Target, an AtuA-like ferredoxin-fold domain-containing protein: MSDVLLCDYAHARAGDKGNILSVAVFAYDPEHYAWLARELTVERVAGCLAHRRIGTVRRFELPNLSGLNFVVENALEGGVNASPGIDRHGKSLSYALLDLRLPAPS

Starting binder, a nanobody (VHH): QVQLQESGGGLVQAGGSLRLSCAASGSTSGVYDMGWYRQAPGKEREQVAGILILGLTFYADSVKGRFTISRDNDTVYLQMNSLKPEDTAVYYCAAAQGTTYGGGPPVTYWGQGTQVTVSS

Backbone model:
Amino acid sequence: MSDVLLCDYAHARAGDKGNILSVAVFAYDPEHYAWLARELTVERVAGCLAHRRIGTVRRFELPNLSGLNFVVENALEGGVNASPGIDRHGKSLSYALLDLRLPAPS
Amino acid sequence: QVQLQESGGGLVQAGGSLRLSCAASGSTSGVYDMGWYRQAPGKEREQVAGILILGLTFYADSVKGRFTISRDNDTVYLQMNSLKPEDTAVYYCAAAQGTTYGGGPPVTYWGQGTQVTVSS
């Protein structure tokens, strides 16, 4: 089974508030939601971000939007940009997730 | 553990408005995504609106443009305008405790429900 890039199958919105980062990931095609939920696990996301010294990763399912919301708590590295309400860590997180390679949808 | 308490339900004439409130208490740090569901007699419970921790909202097509979900810290509101008889249902607040790395299965906490009745 060949790998595919997540960015070819989904888009993302990211944001932050205080030490919390959020990335919501939405499948372009609703038929791919089951694949997205199966493959983009909290474990895979935590592993992808392990080198960034992040805290707890939570995943929320949004089936009505064919999407998943990831919330990263205690993101101690999140203060690199002084601008309130905008954090390059949030955008960096969405790019990191969208560059993931996953097993192709069946 | 999260406890949810709904208020604001009642009887209203078609075209009227109601505002539901849901106060969450307990472990506030674990409540990130919240929403409102409803269940009419003989039907399955359906989600009508949701709000994520950073403000993203979504709505069922049947209520879009008429209902507005909002959040003030641990309290979530549902403003329901232009109510129709088909909006009659028990409305439930829900809070999703998402899946964590190495944690247990996901848990959804539910309120007791509040009746909304829209007369024609």

The site spans target strands that include R13, G15–K17, I20, S22, F26, T56–F60, L62, N69, V71 and E73, plus helix residues V42, E43, N64 and L65. Numbering runs sequentially along each chain rather than following an antibody scheme, and all substitutions are in the binder. Every structure and effect on binding described here comes from computation, not experiment.

## Design 1

Q: L54 in CDR2 lies against target G15, D16, K17 and S22, and Y101 in CDR3 against target E43. What do L54T and Y101M do together?

A: Predicted affinity falls relative to the start. No reliable pose emerges, and neither substitution can be blamed individually.

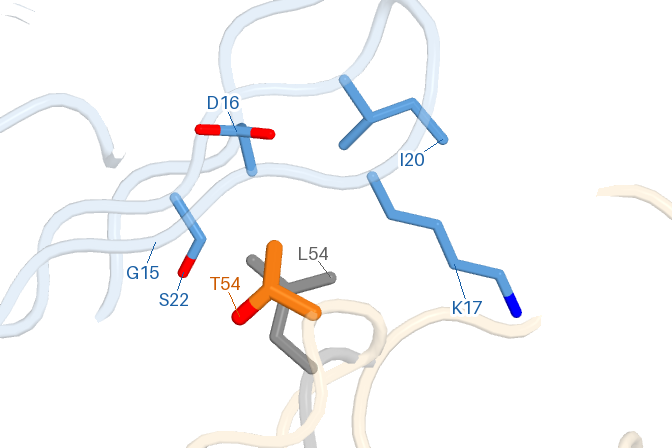
L54T near target G15–K17, I20 and S22, with old side chains gray, new ones orange and target residues blue throughout the close-ups. These views use one predicted model apiece and draw its polar contacts as dashes; the text follows the consensus of the predictions, so the two can differ.

## Design 2

Q: How does L54F alone fare on that same target patch?

A: It is predicted to be very harmful. The pose is uncertain, but a rigid ring may fit poorly where leucine sat.

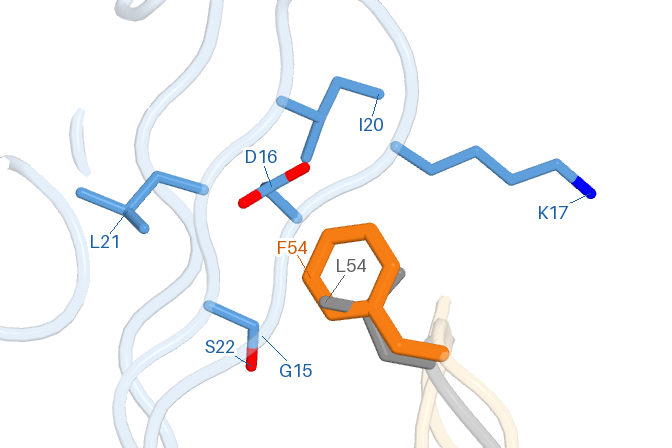
L54F near target G15–K17 and I20–S22.

## Design 3

Q: L56 in CDR2 only grazes target R13 and F26. What follows from L56E?

A: The design underperforms in silico and has no dependable pose. Despite the nearby arginine, a charge may be costly beside target F26.

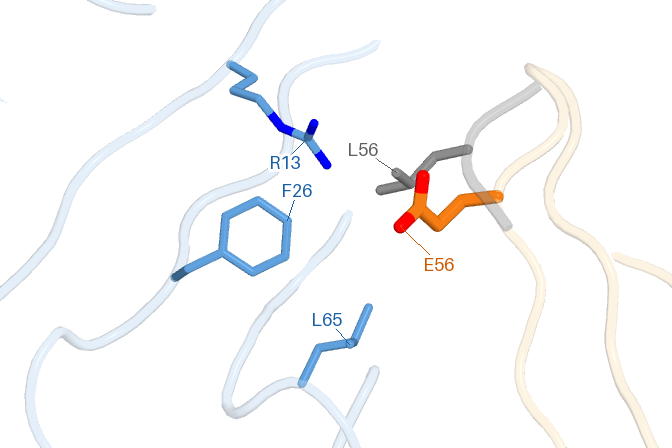
L56E near target R13, F26 and L65.

## Design 4

Q: D33 in CDR1 touches target F60 and hydrogen-bonds to target N69. What does D33L do?

A: Predicted affinity rises, making this the best design so far. L33 loses the hydrogen bond but still meets F60, whose ring probably prefers a hydrocarbon neighbor to a carboxylate. Binder L52 also reaches F60, T99 reaches target V42, and Q97 gains a backbone hydrogen bond to target R58.

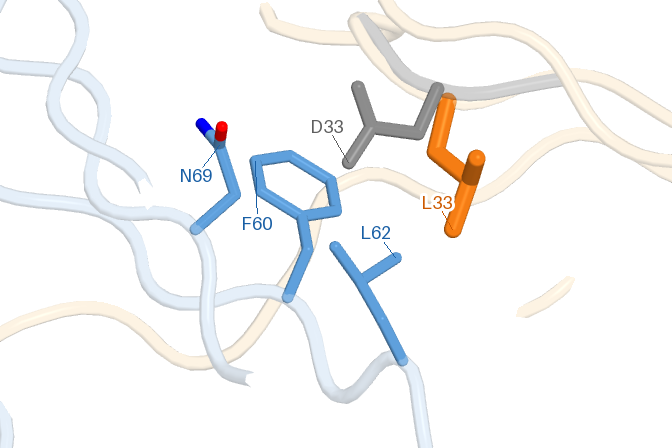
D33L near target F60, L62 and N69.

## Design 5

Q: Y32 in CDR1 contacts target I20, R58, F60, V71 and E73, hydrogen-bonding to the last. Q97 in CDR3 has its backbone bond to R58. What about Y32P with Q97S?

A: The pair scores below the best design so far. P32 retains only target R58 and F60, which S97 merely brushes. Losing tyrosine's broad coverage is a plausible cause, though the substitutions are not separated.

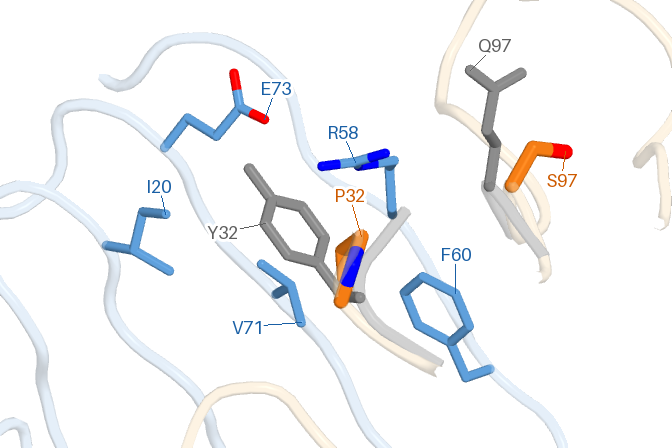
Y32P and Q97S near target I20, R58, F60, V71 and E73.

## Design 6

Q: With L33 in place, L54 still rests on target G15–K17 and S22. How does L54F fare now?

A: It is predicted to be damaging. The ring gives up target G15 and picks up I20, suggesting that it cannot sit as leucine does.

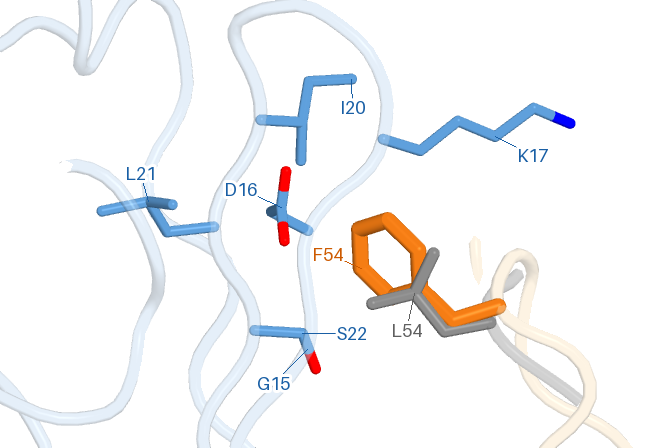
L54F near target G15–K17 and I20–S22.

## Design 7

Q: S29 in CDR1 skims target R58, while L52 in CDR2 contacts target F60, L62 and N69. What do S29Y and L52H do?

A: Predicted affinity falls sharply, with no trustworthy pose. Polar histidine may suit this largely hydrophobic patch poorly, but the tyrosine could also be responsible.

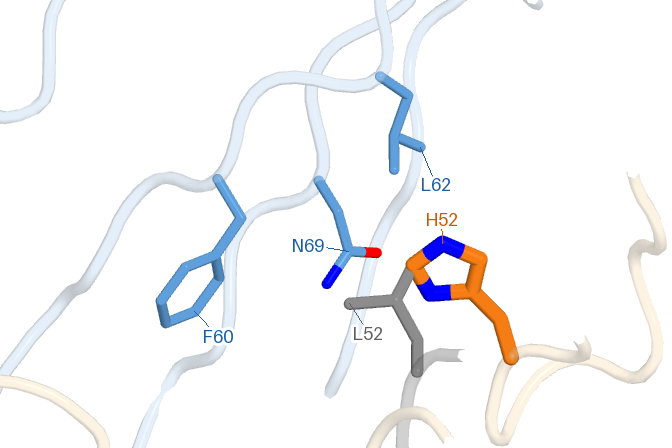
L52H near target F60, L62 and N69.

## Design 8

Q: Y101 now touches target V42, E43 and A46, and its backbone bonds to that of target V57. What is the effect of Y101H?

A: It underperforms in silico. The pose shifts, leaving H101 only faintly touching target N74. Binder I53 gains target D16, K17 and S22, but Y32 loses target E73 and L54 loses D16. These distant losses may explain the drop, though why histidine moves the binder is unclear.

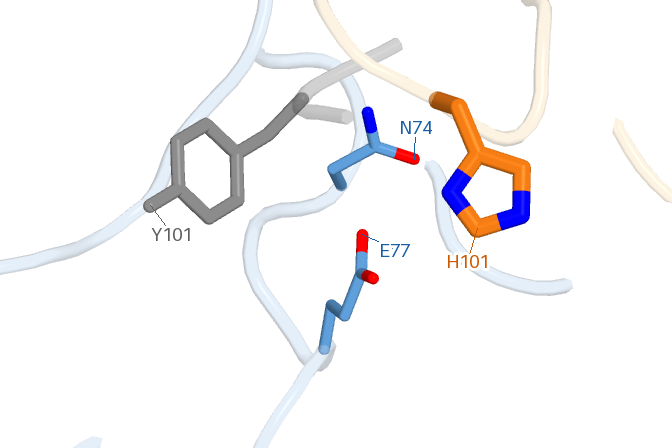
Y101H near target N74 and E77, with the old binder laid onto the new pose.

## Design 9

Q: T100 in CDR3 sits against target T56 and R58. How does T100D fare?

A: It scores far below the best design so far. The binder adopts a different pose, where D100 makes a backbone hydrogen bond to target N74. Threonine's branched shape may matter more here than an opposite charge beside R58.

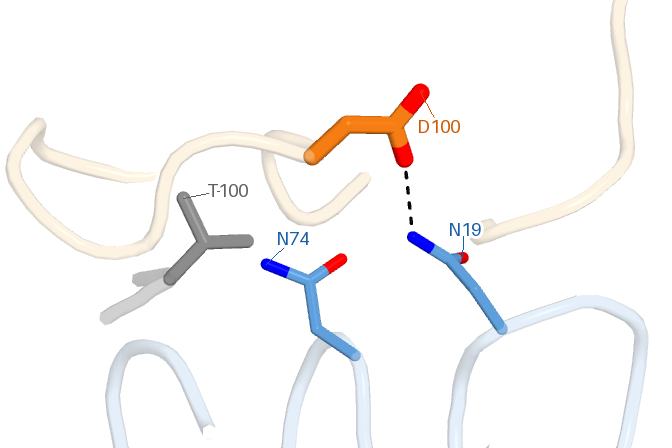
T100D near target N19 and N74, with the old binder laid onto the new pose.

## Design 10

Q: In CDR3, T99 touches target V42 and pairs backbone to backbone with target R59, while G102 has no stable contact. What do T99E and G102R do?

A: The pair is predicted to be advantageous, and both are carried forward. E99 keeps those contacts and adds a salt bridge to R59, although it nears the like charge of target E61. R102 makes no lasting contact, and Y101 loses target V42, A46 and V57. The salt bridge may drive the gain, but neither substitution is tested alone.

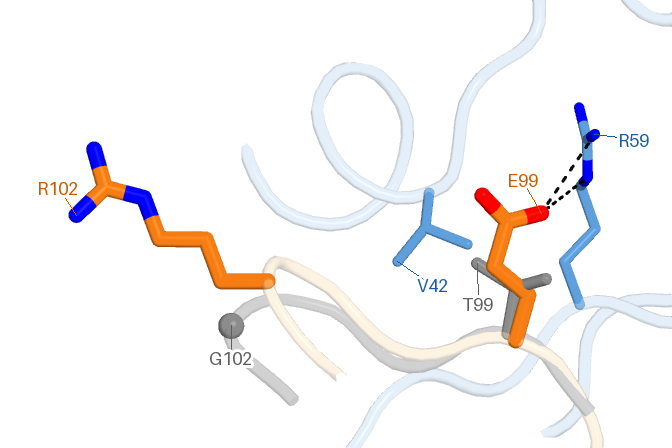
T99E and G102R with target V42 and R59.

## Design 11

Q: L56 now rests on target F26. What happens with L56F?

A: It outperforms in silico and becomes the best design so far. F56 reaches target R13, F26 and L65, so the larger ring probably covers this partly hydrophobic surface better. Binder A96 regains target F60, while L52 loses F60 and L62.

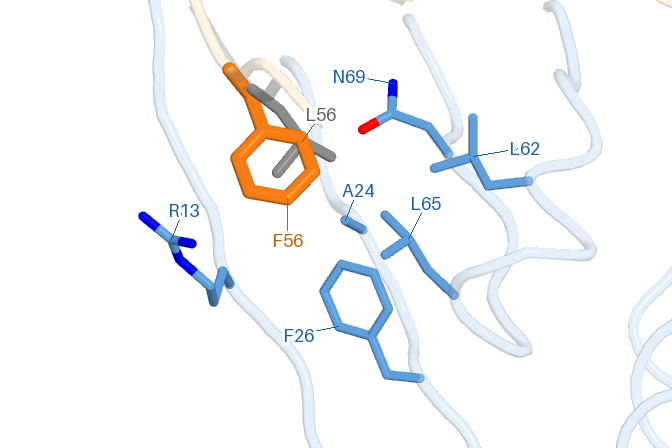
L56F near target R13, A24, F26, L62, L65 and N69.

## Design 12

Q: Y32 still spans target I20, R58, F60, V71 and E73. What does Y32R do?

A: It is predicted to be highly damaging, and no credible pose is found. Arginine could pair with E73, but it would bring a positive charge near R58 and probably covers the hydrophobic residues less well.

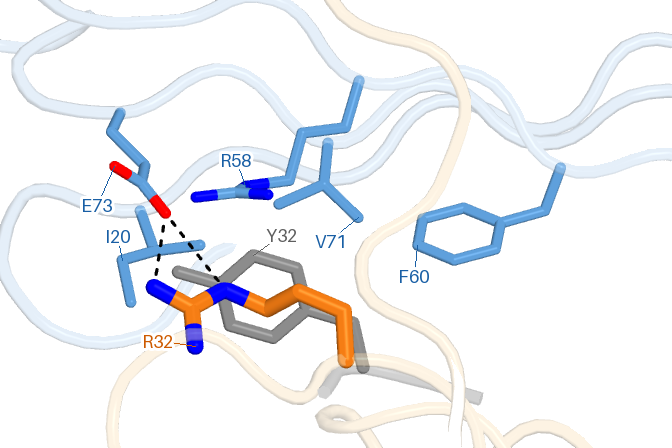
Y32R near target I20, R58, F60, V71 and E73.

## Design 13

Q: G98 in CDR3 lightly touches target R59 and F60. How about G98K?

A: Predicted affinity drops steeply, and the pose is unresolved. The loop may need glycine's small size or flexibility, and lysine adds positive charge near target R58 and R59.

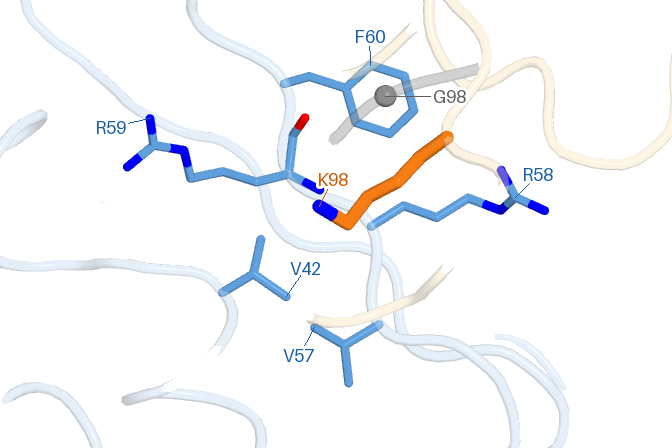
G98K near target V42 and V57–F60, with the variant laid onto the earlier design's pose.

## Design 14

Q: L54 remains against target G15–K17 and S22. What does L54E do?

A: It is predicted to be harmless but brings no gain, so leucine stays. E54 hydrogen-bonds to target S22 and loses K17, which binder I53 picks up. Binder L33 gains target L62, while F56 loses L65. A medium-sized, flexible side chain may matter more at 54 than hydrophobicity.

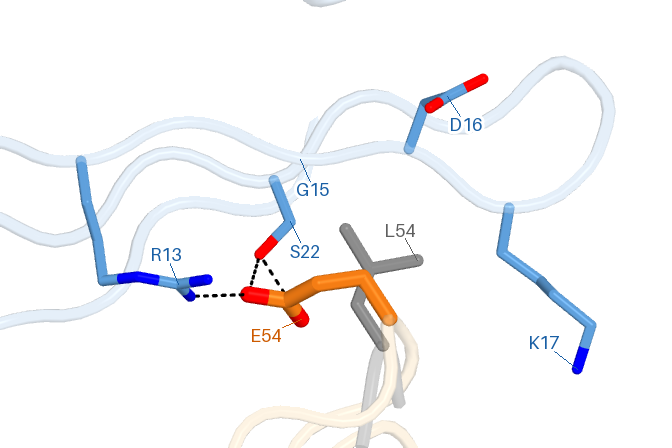
L54E near target R13, G15–K17 and S22.

## Design 15

Q: L54 has those same neighbors, and E99 touches target V42 while making backbone and salt-bridge bonds to target R59. What do L54F and E99T do?

A: The design scores far below the best design so far. F54 keeps leucine's partners, and T99 loses the salt bridge but holds the backbone bond. Phenylalanine's earlier results make it a suspect, though the contacts do not explain so large a drop.

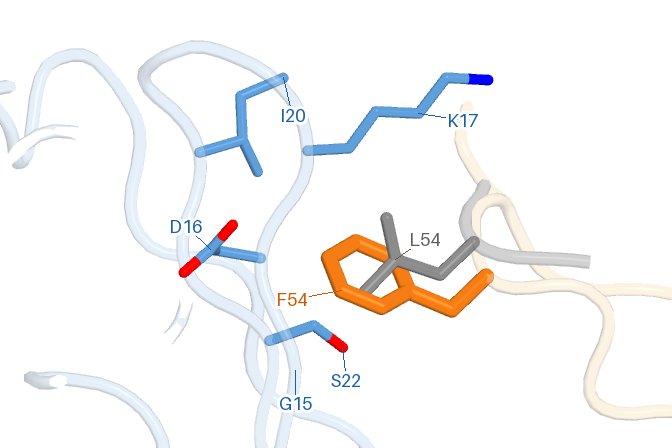
L54F near target G15–K17, I20 and S22.

## Design 16

Q: Y101 now contacts just target E43. What follows from Y101N?

A: It is predicted to be tolerated, without improvement, so tyrosine stays. N101 trades E43 for target V42, A46 and V57, hydrogen-bonding to V57's backbone, and binder R102 reaches target T56. These contacts may offset the lost ring.

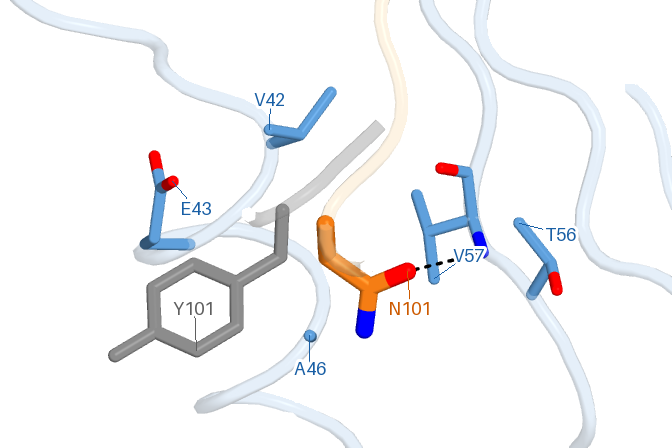
Y101N near target V42, E43, A46, T56 and V57.

## Design 17

Q: A96 in CDR3 touches target F60, and E99 contacts target V42 and bridges to R59. What do A96D and E99T do?

A: Predicted affinity is essentially unchanged, and neither is kept. D96 still meets F60, while T99 retains only the backbone bond to R59. Binder R102 gains a backbone hydrogen bond to target E43 as Y101 leaves it. The salt bridge may therefore be dispensable, unless these other changes compensate.

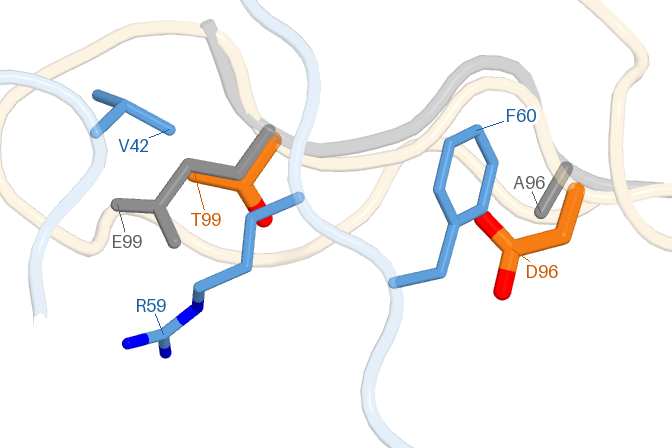
E99T and A96D near target V42, R59 and F60.

## The overall best

Design 11, carrying D33L, L56F, T99E and G102R, scores far above the start, with a moderately confident predicted interface.

Its sequence: QVQLQESGGGLVQAGGSLRLSCAASGSTSGVYLMGWYRQAPGKEREQVAGILILGFTFYADSVKGRFTISRDNDTVYLQMNSLKPEDTAVYYCAAAQGETYRGGPPVTYWGQGTQVTVSS

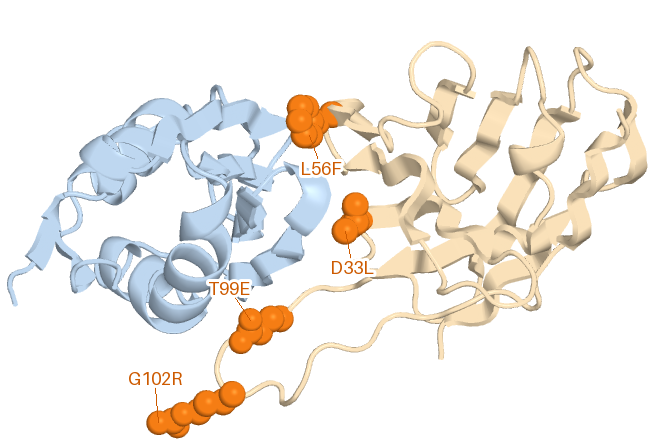
The whole final complex, with the target pale blue, the binder pale orange and side chains that differ from the start as orange spheres.

## What this target wants

The predictions favor hydrophobic coverage of the target's strands: binder tyrosine at 32 across target I20, F60 and V71 with a hydrogen bond to E73, leucine at 33 on F60, and phenylalanine at 56 against R13, F26 and L65. Binder L52, F58 and Q47 add contacts with target N69, L62/L65 and N64, respectively. Position 54 takes a medium-sized side chain, leucine or glutamate.

In CDR3, the models favor glycine at 98, threonine at 100 and backbone pairing between 99 and target R59. Glutamate at 99 with arginine at 102 is predicted to help, though the salt bridge's share is uncertain. Position 101 accepts tyrosine or asparagine.

The predictions argue against phenylalanine at 54, glutamate at 56, arginine at 32, lysine at 98, aspartate at 100 and histidine at 101. An opposite charge nearby on the target is not enough to justify a charged side chain.